# Side-chain replacements in a nanobody against a Parabacteroides RelE/StbE toxin

The surface covered by the nanobody was a largely helical face of a RelE/StbE family addiction module toxin from Parabacteroides, where exposed aromatic and aliphatic side chains lay beside polar and charged ones. Structures and outcomes alike were computed rather than measured, so every verdict on binding is a prediction from a modelled interface.

Target sequence: MQVVWLDEAKVLFKEAISFGFLAFGEKAVIRFVDEVQRTNERLSVFPRLGKIEPALRGLKREYRSLVVHKNYKVIYYIDDDMVFIASFWSTRCNPNSLRSGIKKIR

Starting nanobody: EVQLVESGGGLVQPGGSLTLSCAASGFTFSDNLMAWYRQAPGKKRELVAGITSLGRTHYMDSVKGRFTISRDNAKNSVYLQMNSLRAEDTAVYYCAATLLDTTEGVTLYSYWGQGTLVTVSS

Modelled complex:
Amino acid sequence: MQVVWLDEAKVLFKEAISFGFLAFGEKAVIRFVDEVQRTNERLSVFPRLGKIEPALRGLKREYRSLVVHKNYKVIYYIDDDMVFIASFWSTRCNPNSLRSGIKKIR
Amino acid sequence: EVQLVESGGGLVQPGGSLTLSCAASGFTFSDNLMAWYRQAPGKKRELVAGITSLGRTHYMDSVKGRFTISRDNAKNSVYLQMNSLRAEDTAVYYCAATLLDTTEGVTLYSYWGQGTLVTVSS
């Protein structure tokens, strides 16, 4: 199944890389990027691997989440036999901000 | 061509304040990571503070609560407000930009300014 990243997810991923570089350096960033690439591969084979995201219940789409790194998860949905990554979310942030950001997506 | 020009360095007494400025050109300022590094004589260059394109900040422990990094994307500038200065803050301060190229994997490109000297002495 093809995995497609929406624009907000791409922006938040670049943000996470930038912060990781500041806080932990280049080696940590390389490992982090590798973990995300492995997550994309897992979702391409097992698209329902992530749990239904409790913070996003009651929205039009069934959003799932999967932990990528101890402080980050991908937020995604399945449509037309594709996986759409809608957000790259810090687990340290308020879930209400996640819901508000997702509501702005179509 | 990427250019980073620092200003605002000088001589200041302990407990004093300075504001460093860095004017950037030659790249899309709003899309990159900006940082201040410093290097004291005989020491390795160290990260002082950084700010992401979305405004998230990180500080080295010894400057937390005394230094504030900020950016103004409209002016292509990054600032370091330095308060409660100490003798150990004496160093050459460098503005740095880190550009992220994601076209084939992830590549980080770092660019440096010329440096501005900060001397904290009574």
């Amino acid at each position: 199944m093809q995995v497609v990243w929406l624009d907000e997810a791409k922006v938040l991923f670049k943000e996470a890389i930038s912060f990781g570089f500041l806080a932990f350096g280049e080696k940590a960033v390389i490992r982090f990027v590798d973990e995300v690439q492995r997550t994309n591969e897992r979702l391409s084979v097992f698209p329902r691997l992530g749990k239904i995201e409790p913070a996003l219940r009651g929205l039009k789409r069934e959003y799932r989440s999967l932990v990528v790194h101890k402080n980050y998860k991908v937020i995604y949905y399945i449509d037309d036999d594709m996986v759409f990554i809608a957000s790259f979310w810090s687990t340290r942030c308020n879930p209400n901000s996640l819901r508000s950001g997702i509501k702005k997506i179509r | 061509e990427v250019q980073l020009v620092e200003s605002g360095g000088g001589l200041v007494q302990p407990g004093g304040s300075l504001t460093l400025s860095c004017a950037a050109s030659g790249f899309t300022f709003s899309d990159n990571l900006m940082a201040w590094y410093r290097q004291a004589p005989g020491k390795k260059r160290e990260l002082v503070a950084g700010i992401t394109s979305l405004g998230r900040t990180h500080y080295m422990d010894s400057v937390k609560g005394r230094f504030t990094i900020s950016r103004d994307n409209a002016k292509n500038s990054v600032y370091l407000q330095m308060n409660s200065l100490r003798a150990e803050d004496t160093a050459v301060y460098y503005c740095a930009a880190t550009l992220l190229d994601t076209t084939e994997g992830v590549t980080l490109y770092s660019y440096w300014g010329q440096g501005t000297l900060v001397t904290v002495s009574s």

Numbering runs sequentially along each chain, without an antibody scheme. Initially, the binder's CDR2 covered target Glu15, Ser18, Phe19, Leu22 and Ala23, its CDR1 met Ser18, Phe21 and Leu22, and its CDR3 reached Lys14, Ile17, Phe21 and Val33. All replacements were in the binder, and each mutant was compared with the parent sequence, the best design up to that point.

## Threonine 52 to tyrosine, arginine 56 to valine, threonine 57 to phenylalanine

Together, these CDR2 replacements had a strongly negative predicted effect. Thr52 had hydrogen-bonded to target Glu15, while Arg56 and, marginally, Thr57 had touched target Phe19. The mutant could not be placed reliably on the toxin, and no single replacement could be blamed.

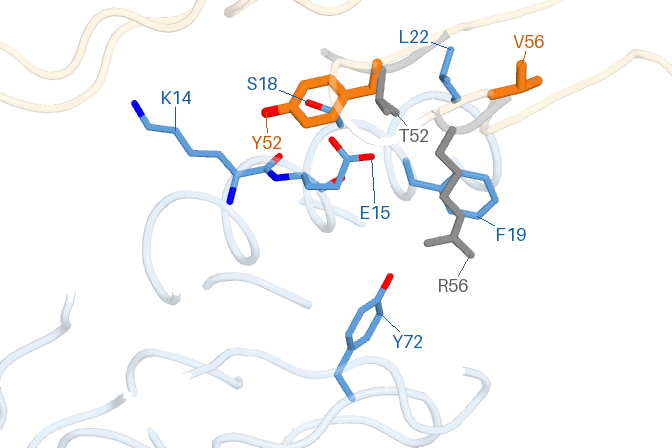
Threonine 52 to tyrosine and arginine 56 to valine, overlaid on the parent pose near target Glu15 and Phe19, with old side chains gray, new ones orange and target residues blue. Each close-up shows one of several predicted models, with close polar atoms joined by dashes; only those that persist from model to model count as bonds in the text.

## Threonine 52 to serine

The predicted effect of serine was negative. Position 52 lost its hydrogen bond and only grazed target Glu15 and Ser18, and the binder shifted, giving up contacts with target Phe19, Leu22 and Ala23. Threonine's methyl group may have steadied the loop in this background.

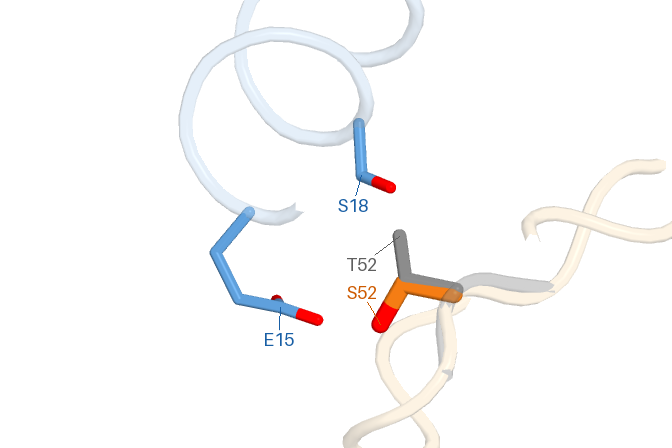
Threonine 52 to serine beside target Glu15 and Ser18, with the parent overlaid on the mutant pose.

## Alanine 35 to tyrosine, arginine 56 to glutamine, leucine 100 to aspartate

For this mutant, the predicted effect was strongly negative. Ala35 had skimmed target Leu22, Arg56 had covered Phe19, and Leu100 had rested against Lys14 and Ile17, but no dependable complex now emerged. A charge beside target Ile17 or crowding by the tyrosine could have contributed, though neither was isolated.

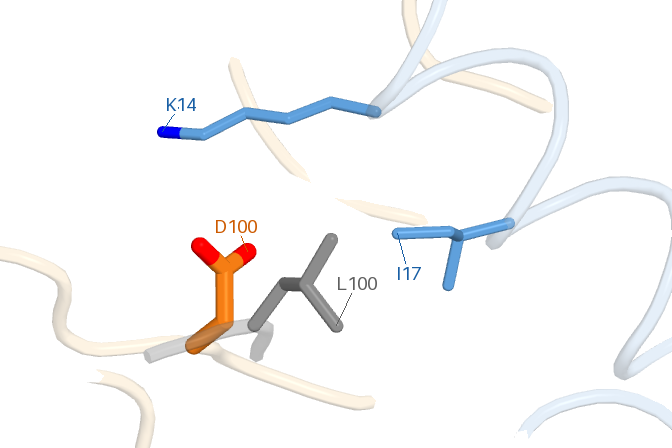
Leucine 100 to aspartate, overlaid on the parent pose near target Lys14 and Ile17.

## Arginine 56 to tyrosine

This replacement had a strongly negative predicted effect. Arg56 had lain against target Phe19, whereas the mutant found no convincing orientation. A rigid ring may have fitted less easily than flexible arginine, but the contacts did not establish a cause.

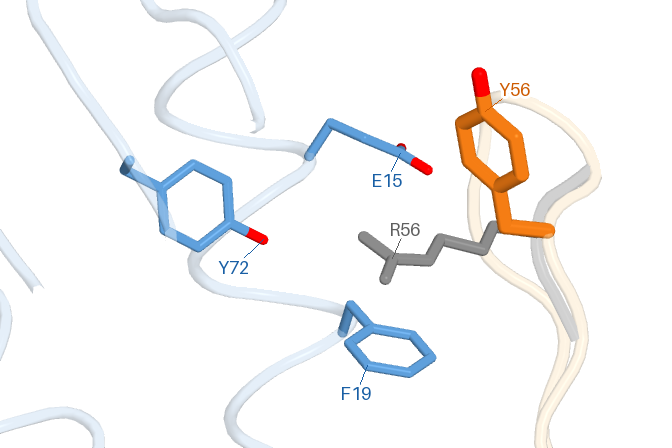
Arginine 56 to tyrosine, overlaid on the parent pose near target Glu15, Phe19 and Tyr72.

## Serine 53 to leucine

With leucine at position 53, the predicted effect was positive, and the mutant became the parent sequence. Serine had scarcely reached target Glu15, while leucine packed against both Lys14 and Glu15. These charged target residues have hydrocarbon stems, and covering them probably outweighed the lost contact between binder Thr102 and Lys14.

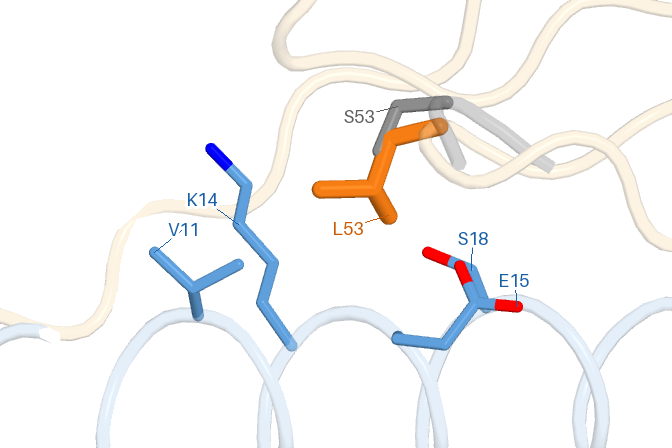
Serine 53 to leucine near target Val11, Lys14, Glu15 and Ser18.

## Leucine 53 to valine

Valine at the same CDR2 position had a negative predicted effect. It lost leucine's packing and merely brushed target Glu15 and Ser18. Since serine also fell short, the position appeared to need reach, which hydrophobicity alone could not replace.

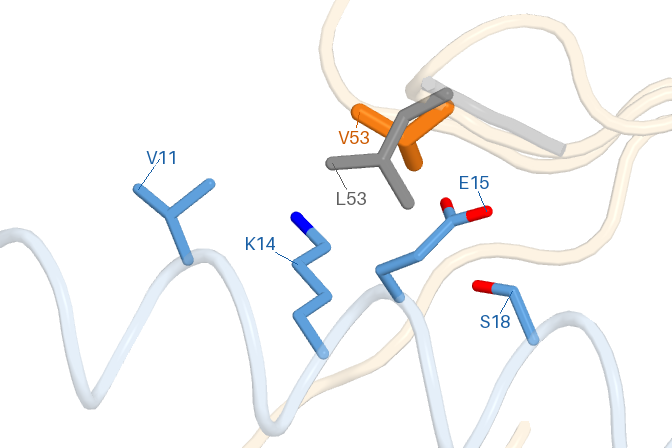
Leucine 53 to valine near target Lys14, Glu15 and Ser18.

## Leucine 100 to isoleucine

The predicted effect of this CDR3 replacement was positive, and it was carried forward. The side chain kept target Ile17 and exchanged Lys14 for Ser18. Binder Thr102 regained target Lys14, and both Thr102 and Val106 reached target Phe13. Branching nearer the backbone, at unchanged size, may have seated the loop better.

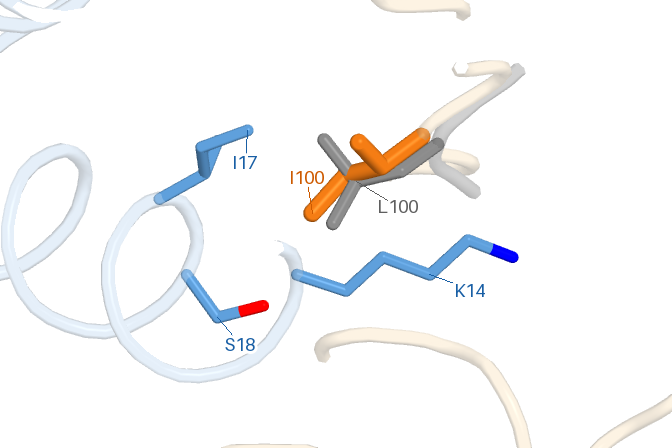
Leucine 100 to isoleucine beside target Lys14, Ile17 and Ser18.

## Isoleucine 100 to tryptophan

Tryptophan produced a negative predicted effect. Its ring retained target Ile17, left Ser18 and extended to Phe21 and Val29. However, binder Thr102 lost target Phe13 and Lys14, and binder Val106 lost Ile17, suggesting that the bulk displaced the rest of the loop.

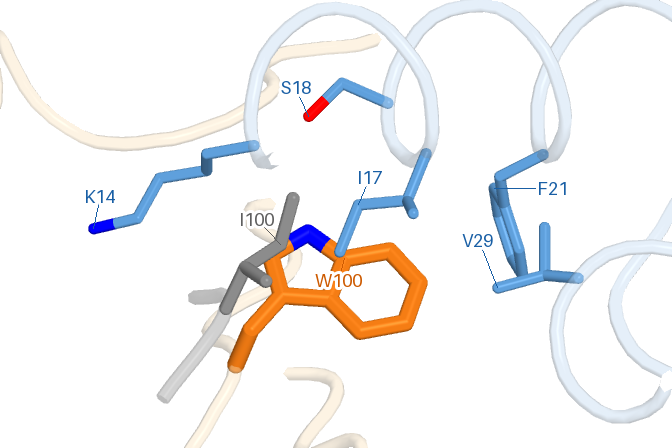
Isoleucine 100 to tryptophan among target Ile17, Phe21 and Val29.

## Leucine 108 to phenylalanine

This replacement was predicted to be neutral and was not retained. Leucine had touched target Phe21, and phenylalanine added Ile17, Glu26 and Val29. Other gains included a backbone hydrogen bond from binder Asp31 to target Lys14. These were apparently offset as binder Thr102 left target Phe13 and Lys14, and binder Val106 left Phe13.

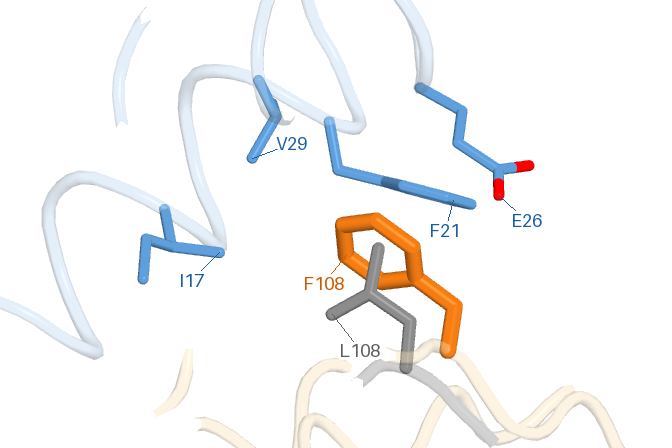
Leucine 108 to phenylalanine among target Ile17, Phe21, Glu26 and Val29.

## Leucine 33 to threonine

In CDR1, threonine left predicted binding about the same, and the parent sequence stood. Leucine had contacted target Ser18, Phe21 and Leu22. Threonine kept Leu22 and hydrogen-bonded to Ser18, while binder Thr98 took up Phe21, in what seemed an even exchange.

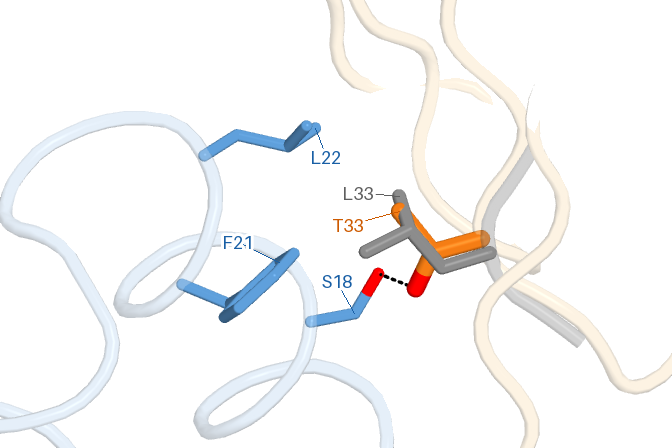
Leucine 33 to threonine beside target Ser18, Phe21 and Leu22.

## Arginine 56 to valine

On its own, valine had a neutral predicted effect and was not adopted. It rested on target Phe19 as arginine had, so the charge appeared dispensable. This also suggested that the first mutant's decline involved its aromatic replacements.

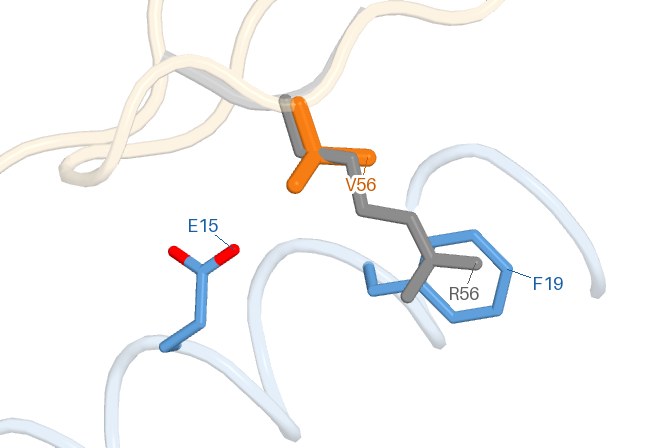
Arginine 56 to valine near target Glu15 and Phe19.

## Histidine 58 to tyrosine

No appreciable effect was predicted for tyrosine, and histidine stayed. The larger ring preserved the contacts with target Leu22 and Ala23 and added Phe19. Why this brought no benefit was unclear.

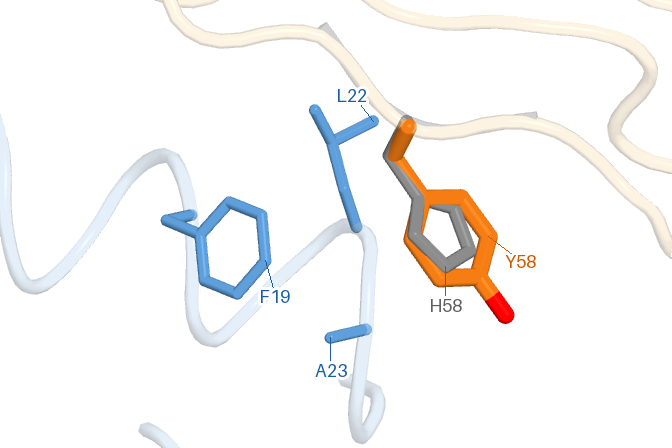
Histidine 58 to tyrosine beside target Phe19, Leu22 and Ala23.

## Glycine 50 to lysine, threonine 98 to asparagine, valine 106 to isoleucine

The combined predicted effect was strongly negative. Gly50 and Thr98 had lightly touched target Leu22 and Phe21, respectively, and Val106 had lain against target Phe13, Ile17 and Val33. The mutant yielded no trustworthy arrangement. A long, charged lysine near Leu22 was one possible cause, untested on its own.

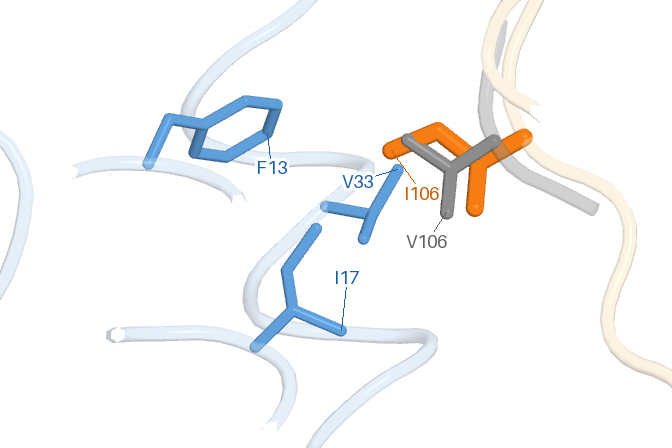
Valine 106 to isoleucine, overlaid on the parent pose near target Phe13, Ile17 and Val33.

## Leucine 33 to threonine, threonine 52 to serine, leucine 108 to phenylalanine

Together, these replacements had a positive predicted effect, and all entered the parent sequence. Thr33 traded leucine's contact with target Phe21 for a hydrogen bond to Ser18, and Ser52 preserved the bond to target Glu15. Phe108 spread from target Phe21 to Glu26, Val29 and Ile30. Binder Leu53 also gained backbone hydrogen bonds to target Glu15 and Ser18, although some packing was lost.

Singly, Thr33 and Phe108 had been neutral, and Ser52 had been unfavorable in an earlier parent. Smaller side chains may have let CDR2 settle closer, but the credit belonged to the combination.

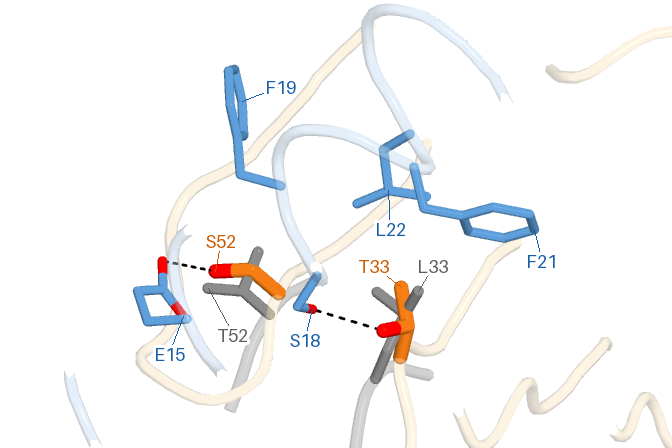
Threonine 52 to serine and leucine 33 to threonine near target Glu15, Ser18, Phe19 and Leu22.

## Arginine 56 to glycine

Glycine made little predicted difference and was not kept. Packing against target Phe19 dwindled to a light touch, and binder framework residue Leu47 lost target Leu22. Neither contact seemed essential in this background.

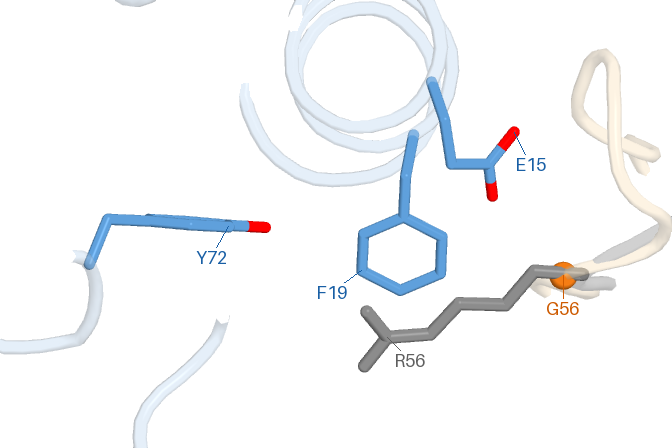
Arginine 56 to glycine near target Glu15, Phe19 and Tyr72.

## Glycine 105 to leucine

The predicted effect here was neutral, leaving the parent sequence unchanged. Neither residue made sustained contact with the toxin from this CDR3 position, and binder Leu47 again left target Leu22 without evident cost.

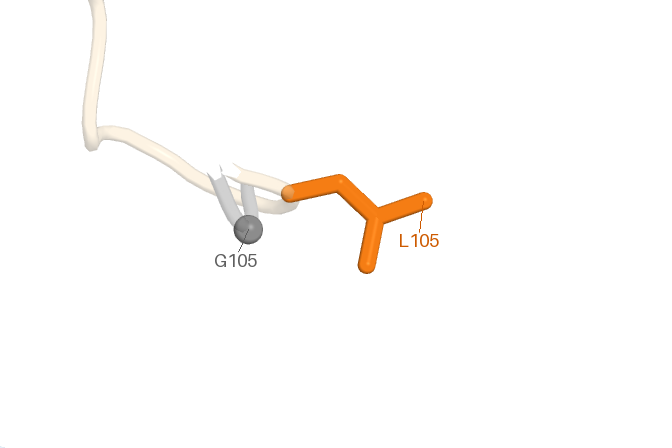
Glycine 105 to leucine, with no target residue close enough to be drawn.

## The resulting design and the target's preferences

The best design overall carried leucine 33 to threonine, threonine 52 to serine, serine 53 to leucine, leucine 100 to isoleucine and leucine 108 to phenylalanine. Its predicted binding was far better than that of the starting nanobody, and its interface was modelled with confidence.

Final sequence: EVQLVESGGGLVQPGGSLTLSCAASGFTFSDNTMAWYRQAPGKKRELVAGISLLGRTHYMDSVKGRFTISRDNAKNSVYLQMNSLRAEDTAVYYCAATLIDTTEGVTFYSYWGQGTLVTVSS

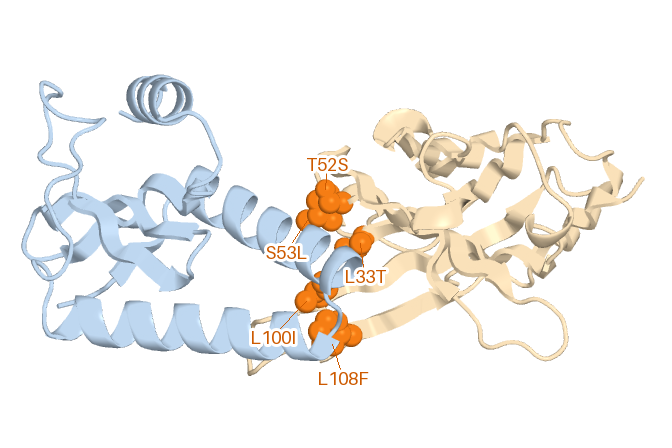
The whole final complex, with the target pale blue, the binder pale orange and side chains that differ from the start as orange spheres.

Around target Glu15 and Ser18, the predictions favored hydrogen bonds, supplied by binder Thr33 and Ser52 and by backbone bonding at Leu53 and Leu54. The small hydroxyl side chains at 33 and 52 were beneficial only when introduced together with Phe108. Binder position 53 was best served by a nonpolar side chain long enough to reach target Lys14.

Over the hydrophobic patch of target Ile17, Phe21, Val29, Ile30 and Val33, the predictions favored nonpolar CDR3 side chains, with compact, branched Ile100 alongside Val106 and Phe108. Binder position 58 accepted histidine or tyrosine, 105 glycine or leucine, and 56 arginine, valine or glycine. The predictions argued against tyrosine at 56, tryptophan at 100 and short side chains at 53 and, less certainly, against new charges beside the target's hydrophobic residues.